# Nanobody swaps against a bacterial ABM domain-containing protein

Target, a bacterial ABM domain-containing protein (possibly a single domain of it): MIITVARVTDLDRFLEIFRTLGAEKRGEHGCRSARVYIDPDDAQRVWSIFDWDEKDYAGFLLDPEIPAIARQLALQGPPVHVDAAIELEA

Starting binder, a 123-residue nanobody (VHH): QVQLQESGGGLVQAGGSLRVSCAASGRTVSDLLTAWFRQAPGKEREFLAAMSRDGRTAYGDSVRGRFTISRDYAKNSVDLQLDGLRPEDTAVYYCAADSDPFGWPWWDDYEYWGQGTQVTVSS

The two are predicted to dock like this:
Amino acid sequence: MIITVARVTDLDRFLEIFRTLGAEKRGEHGCRSARVYIDPDDAQRVWSIFDWDEKDYAGFLLDPEIPAIARQLALQGPPVHVDAAIELEA
Amino acid sequence: QVQLQESGGGLVQAGGSLRVSCAASGRTVSDLLTAWFRQAPGKEREFLAAMSRDGRTAYGDSVRGRFTISRDYAKNSVDLQLDGLRPEDTAVYYCAADSDPFGWPWWDDYEYWGQGTQVTVSS
Repeated sequence: MIITVARVTDLDRFLEIFRTLGAEKRGEHGCRSARVYIDPDDAQRVWSIFDWDEKDYAGFLLDPEIPAIARQLALQGPPVHVDAAIELEA
Repeated sequence: QVQLQESGGGLVQAGGSLRVSCAASGRTVSDLLTAWFRQAPGKEREFLAAMSRDGRTAYGDSVRGRFTISRDYAKNSVDLQLDGLRPEDTAVYYCAADSDPFGWPWWDDYEYWGQGTQVTVSS
């Protein structure tokens, strides 16, 4: 599971590219599903949850088409990968 | 924590080659996302190459086919081989690293930076 946080300048444009060009590229790198959540305290902050192996996500980040897709996503900066602070059975 | 030291810069004639090296301390280079950037006076810092933990590489358009990034485990370094050098390659070359191997390699917001090494290409 991969979790990222990003800030966007245009949420509608982000979602359009995320579900089109972004989805195609994620699929090429083995992503199985994606969900996007809007931060309740900041409408320009999006949380993305992916069913994605870490090795495949690392490969996706190095794809030479990523810079062109990123320009279209209206990102204010690179998405930040988030690790669990704790993992519990209950 | 992680410290980076570049070396190998210098003066070289156009068409020549140079190898710049970035020695890391504090962490093994194979545990880091590592990259090379350059900056000429009055210009923005430019992405050149990156290497992921598992050795996958990425290159900027202006240098693809001419520059090669690699690791030297004995020296704990990430190196950049600069071939076919041109006067417009003249810049300070910077090594960068990030302890989050899932950082975006293309942007210049890396966690750790070296001081840079000057590469000057004469015509």

The site combined helical target residues, including Y57, L61, L62, I66, P67 and A70, with loop residues such as P64, L75, P78, P79 and H81. The starting binder covered this largely nonpolar surface with CDR3 residues F102, W104, P105, W106, W107 and D109, while CDR2 residues R56 and A58 met target L62. Numbering runs sequentially along each chain and follows no antibody scheme.

All structures here were modeled, so every effect on binding is a prediction and not a measurement. Each mutant was compared with the parent sequence, meaning the best design up to that point. Swaps always refer to binder residues.

## R56Q, A58Y and D109L

With R56Q and A58Y in CDR2 and D109L in CDR3, the mutant was expected to be a much weaker binder. In the parent, R56 hydrogen-bonded to the backbone of target K55, R56 and A58 rested on target L62, and D109 lay against target P78. The mutant could not be docked reliably, leaving no new contacts to compare and no single swap to blame. The parent was kept.

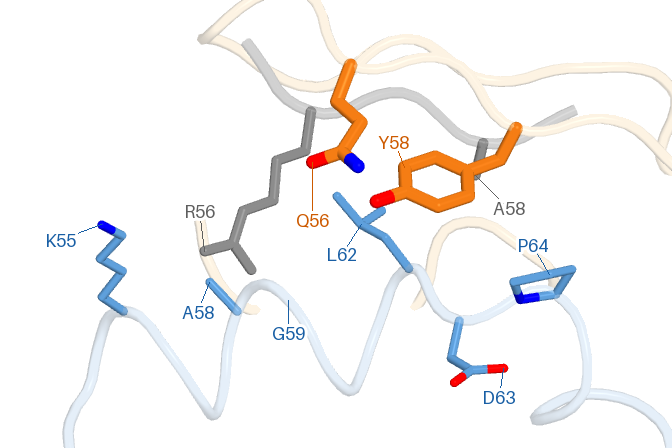
A58Y and R56Q near target K55, L62 and P64, with old side chains in gray, new ones in orange and target residues in blue. Each close-up shows one of several predicted models, with close polar atoms joined by dashes; some don't hold up in repeat predictions, and the text doesn't count them.

## A58L, W106F and D109N

Predicted affinity rose when A58L, W106F and D109N were made together. The longer L58 kept target L62 and also reached P64. W106 had hydrogen-bonded to the backbone of target L61 and touched L62, P64 and P67, whereas the smaller F106 settled over I66, P67 and A70. N109 stayed on target P78 without the aspartate's charge.

Elsewhere, binder S52 gained target L62, P105 lost it, and W104 traded target A70 for F60. A better nonpolar fit may have outweighed the lost hydrogen bond, though the credit could not be divided. All three swaps were carried forward.

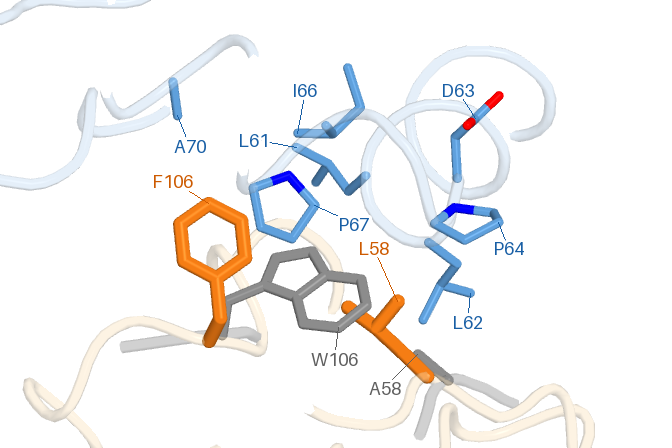
W106F and A58L beside target L62, P64, I66, P67 and A70.

## G103I

G103I, in CDR3, was expected to help. Both glycine and isoleucine only grazed target L61, but neighboring W104 regained target A70. The benefit was probably indirect, since a β-branched residue restricts the backbone far more than glycine and could steady the loop's aromatic side chains. This mutant became the parent sequence.

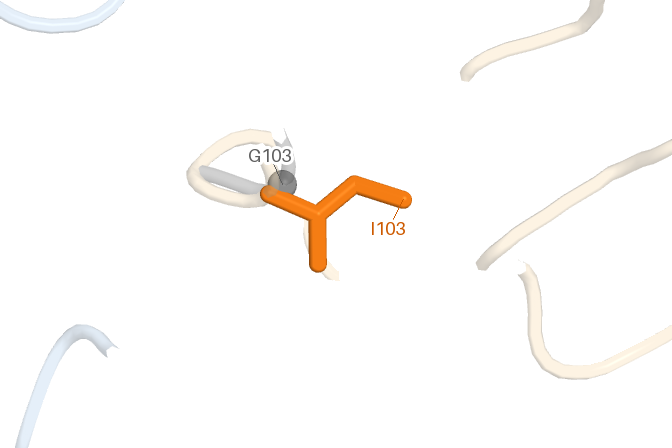
G103I, with no target residue near enough to draw.

## L33M and P105F

Pairing L33M in CDR1 with P105F in CDR3 gave a mutant expected to be a stronger binder. L33 had no lasting contact with the target, while M33 just reached L62. Proline at 105 had been left with target L61, and the broader phenylalanine spanned L61, L62 and P67, a nonpolar patch well suited to a ring. W104 lost target A70 again. Either swap could have contributed, and both joined the parent sequence.

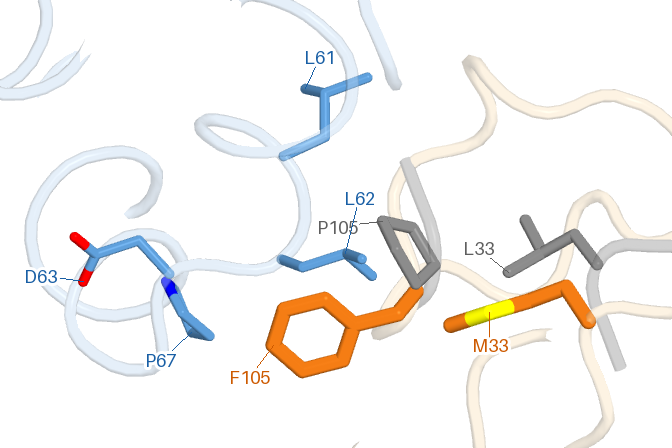
P105F and L33M near target L61, L62 and P67.

## I103F

Predicted affinity fell sharply with I103F. I103 had made only glancing contact with target L61, and the phenylalanine mutant had no dependable binding mode. The ring may have been too bulky for the loop's bound shape, although no contacts were available to confirm this. I103 was retained.

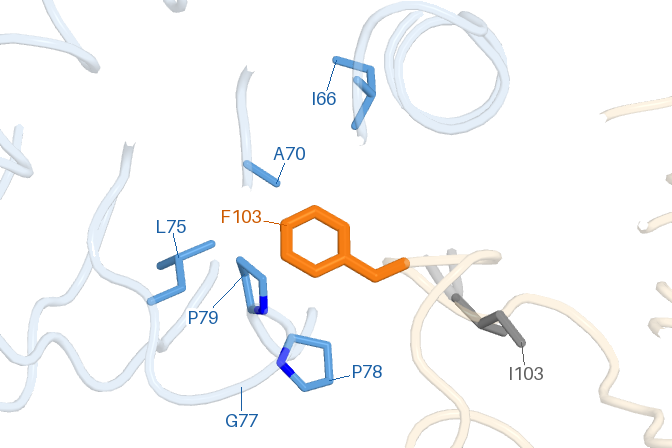
I103F laid onto the parent's pose, with target I66, A70, L75, P78 and P79.

## L58I, F102L and N109H

The combination of L58I, F102L and N109H was expected to hurt badly. F102 had lain across target E54, Y57, A58, L61 and H81, but L102 left that patch and met only P79. I58 lost target P64 and merely brushed L62, while H109 kept P78. Binder S52 also lost target L62, and F106 lost I66. The thinner coverage at 58 and 102 plausibly explained the result, and the parent stood.

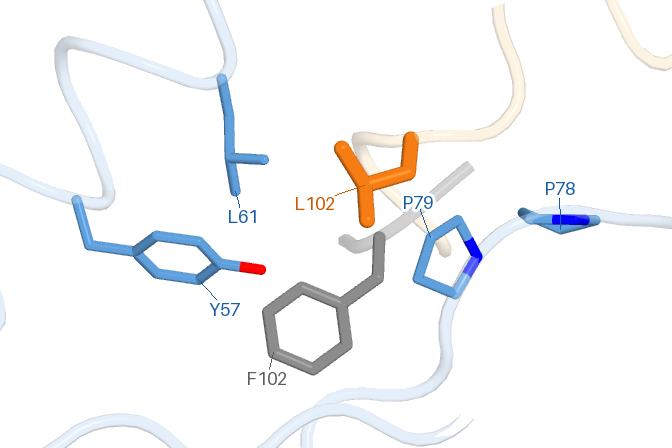
F102L near target Y57, L61, P78 and P79, with the parent laid onto the mutant's pose.

## W104F and F106W

Exchanging two CDR3 rings through W104F and F106W lowered predicted affinity. W104 had contacted target L61, I66, P78 and P79 and hydrogen-bonded to the P79 backbone. F104, smaller and lacking the indole NH, kept only nonpolar contact with L61 and P79. W106 reached the same target residues as F106, while W107 lost target A70 and L75. Position 104 seemed the likelier cause, though it was not tested alone. Neither swap was kept.

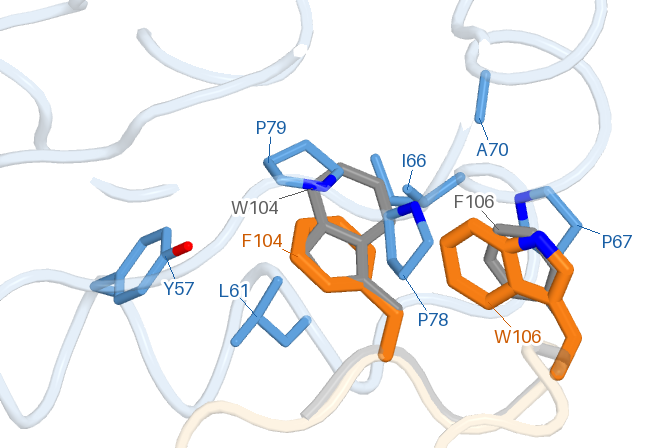
W104F and F106W among target L61, I66, P67, A70, P78 and P79.

## I103L, F105W and W107L

A mutant carrying I103L, F105W and W107L was expected to be a far weaker binder. In the parent, I103 skimmed target L61, F105 covered L61, L62 and P67, and W107 stretched across A70, L75, G77 and P78. Leucine could hardly span as much as that tryptophan, but the mutant gave no trustworthy complex in which to separate the effects. All three swaps were dropped.

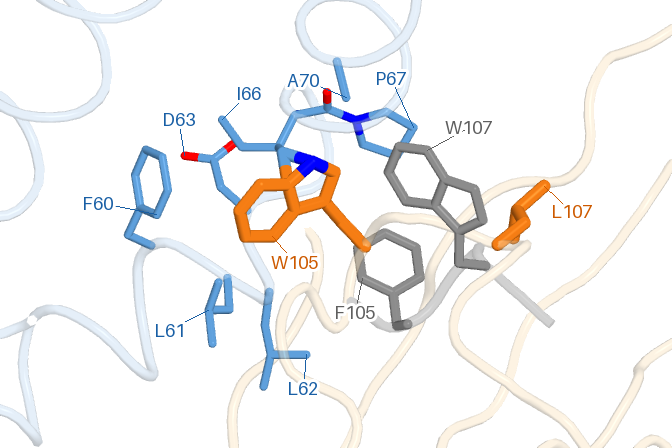
F105W and W107L with target L61, L62, I66, P67 and A70.

## F102N

F102N on its own caused a large drop in predicted affinity. Asparagine kept target Y57 and H81 and even hydrogen-bonded to H81, but it gave up E54, A58 and L61. Binder F105 also lost target L61. The new polar bond apparently could not replace the broad surface of an aromatic ring, so F102 stayed.

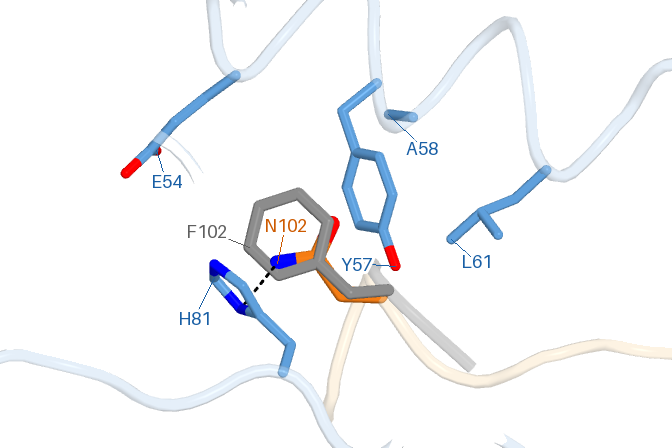
F102N facing target E54, Y57, A58, L61 and H81.

## P101S

The CDR3 swap P101S was expected to hurt severely. P101 sat only at the fringe of target A58 and L61, yet the serine mutant could not be placed on the target with confidence. Proline's rigid backbone may have held the adjacent F102 in position. The parent was unchanged.

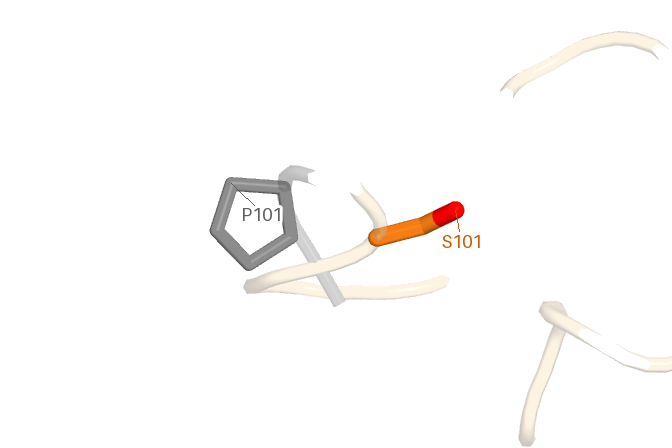
P101S, with no target residue within drawing range.

## W104E and F106I

Predicted affinity fell steeply with W104E and F106I. These swaps removed the rings that covered target L61, I66, P67, A70, P78 and P79, along with the donor to the P79 backbone. No reliable complex emerged. Burying a charged glutamate among nonpolar residues would likely be costly, but the isoleucine could also have contributed. Both swaps were discarded.

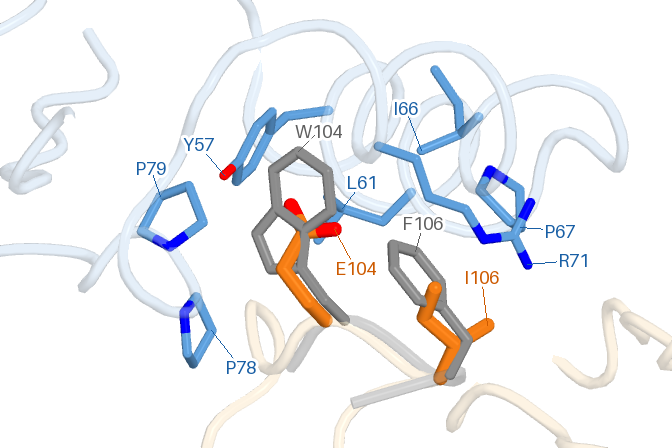
W104E and F106I near target L61, I66, P67, P78 and P79.

## R56P, L58T and N109R

Together, R56P, L58T and N109R were expected to make a much weaker binder. R56 had pressed against target L62, and L58 against L62 and P64, but the shorter P56 and T58 only skirted those residues. R109 kept target P78 and added a hydrogen bond to the Q76 backbone. That bond seemingly did not offset the looser CDR2 contact, and the parent remained.

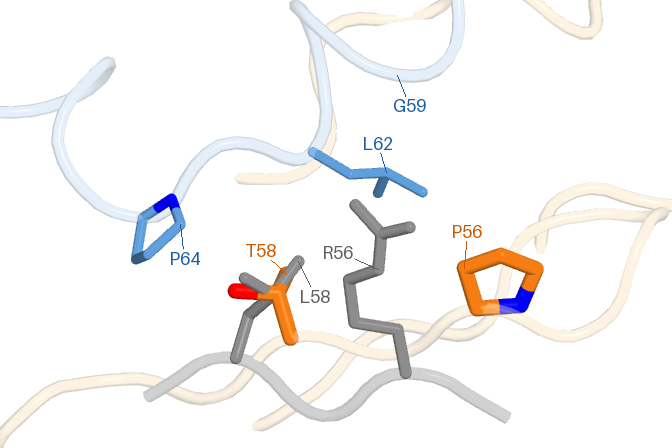
L58T and R56P beside target G59, L62 and P64.

## I103S

I103S brought a steep fall in predicted affinity. Serine grazed target L61 just as isoleucine had, and binder N109 lost target P78. These contacts hardly explained so large an effect. With glycine, phenylalanine and serine all behind isoleucine, its size and branching may have mattered for loop shape. I103 was kept.

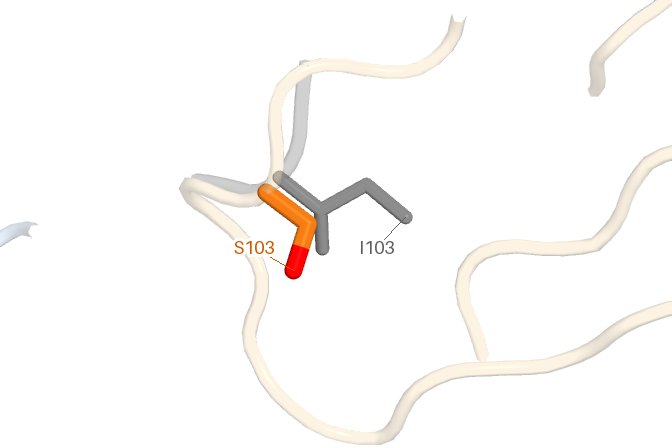
I103S, with no target residue close enough to show.

## F106Y

Adding a hydroxyl through F106Y was expected to hurt greatly. Y106 retained target P67 but lost I66 and A70. Binder L58 also lost target L62, and F105 lost L61 and P67, although W104 gained F60. The hydroxyl probably fitted poorly against this nonpolar helix face and shifted its neighbors. The parent kept F106.

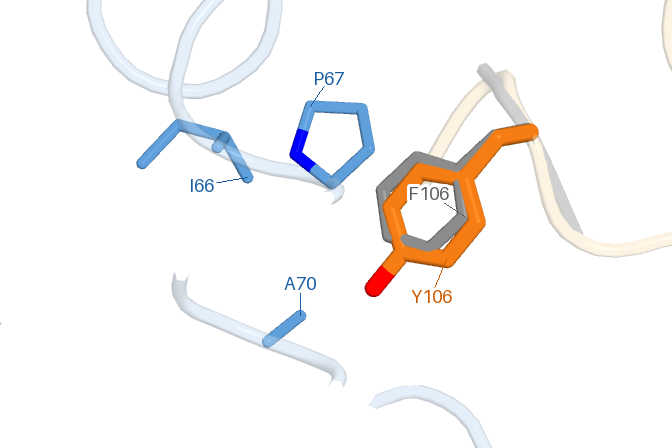
F106Y against target I66, P67 and A70.

## M33V

The M33V mutant was expected to be a considerably weaker binder. Valine lost methionine's faint contact with target L62, and binder F105 slipped off target P67. So small a direct contact did not readily explain the size of the drop, but the long, flexible methionine may have supported CDR3 better than a branched side chain. M33 was retained.

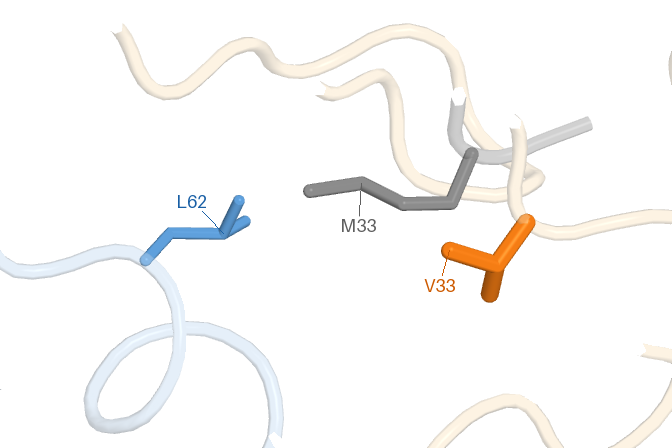
M33V near target L62.

## F105L

Predicted affinity fell with F105L. Leucine held target L62 but did not reach L61 or P67. Binder F102 lost target A58 and F106 lost I66, while W104 gained F60, A70 and a hydrogen bond to Y57. Those gains evidently did not compensate, suggesting that the ring at 105 was valuable for bridging L61, L62 and P67. The swap was not adopted.

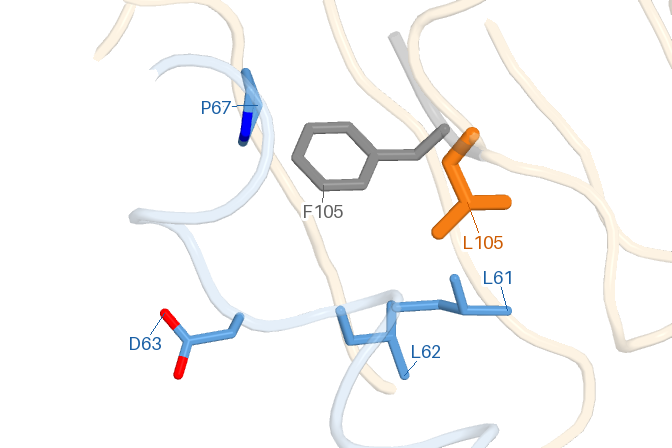
F105L beside target L61, L62 and P67.

## F102L and F106Y

Combining F102L with F106Y was expected to hurt heavily. In the parent, F102 covered the patch around target Y57 and H81, and F106 covered I66, P67 and A70. The mutant had no credible docked arrangement. This agreed with the earlier losses from F106Y alone and from the mutant containing F102L, and the parent stood.

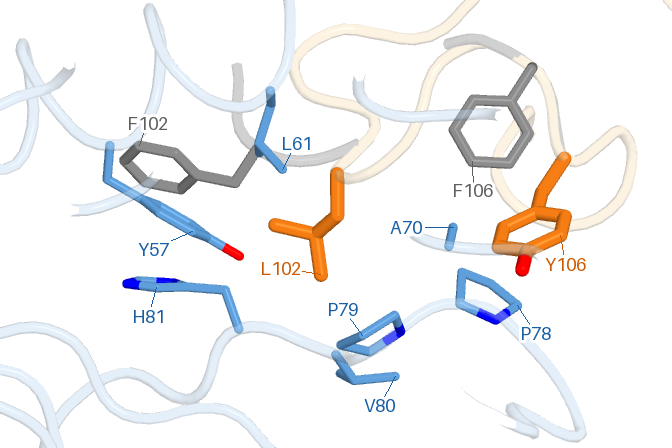
F102L and F106Y laid onto the parent's pose, with target Y57, L61, A70, P79 and H81.

## The resulting design

The best design carried L33M, A58L, G103I, P105F, W106F and D109N. It had a confidently modeled interface and was expected to be a far stronger binder than the starting nanobody.

Final sequence: QVQLQESGGGLVQAGGSLRVSCAASGRTVSDLMTAWFRQAPGKEREFLAAMSRDGRTLYGDSVRGRFTISRDYAKNSVDLQLDGLRPEDTAVYYCAADSDPFIWFFWDNYEYWGQGTQVTVSS

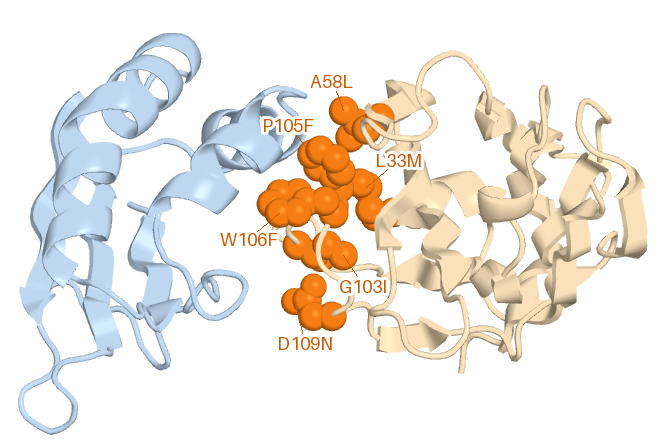
The final complex, with the target in pale blue, the binder in pale orange and side chains that differ from the start as orange spheres.

## What this target wants from a binder

The predictions favored a run of CDR3 aromatics, each matched to its own patch. Phenylalanine suited 102, over target Y57, A58, L61 and H81, and 105, over L61, L62 and P67. A phenyl ring without a hydroxyl suited 106, against I66, P67 and A70. Tryptophan appeared best at 104, where it spanned target L61 to P79 and bonded to the P79 backbone, and at 107, over A70, L75, G77 and P78, though neither was swapped alone.

Around this core, the models favored L58 on target L62 and P64, with S52 and R56 also meeting L62, and N109 on P78. The evidence for 56, 58 and 109 came only from combined swaps. Framework D61 formed a modeled salt bridge with target R71 but was never varied.

P101, I103 and M33 mattered to the predictions despite little direct contact, probably by shaping or supporting CDR3. The models argued against disturbing those positions, replacing the core rings with smaller or polar side chains, or giving up nonpolar coverage for an extra hydrogen bond.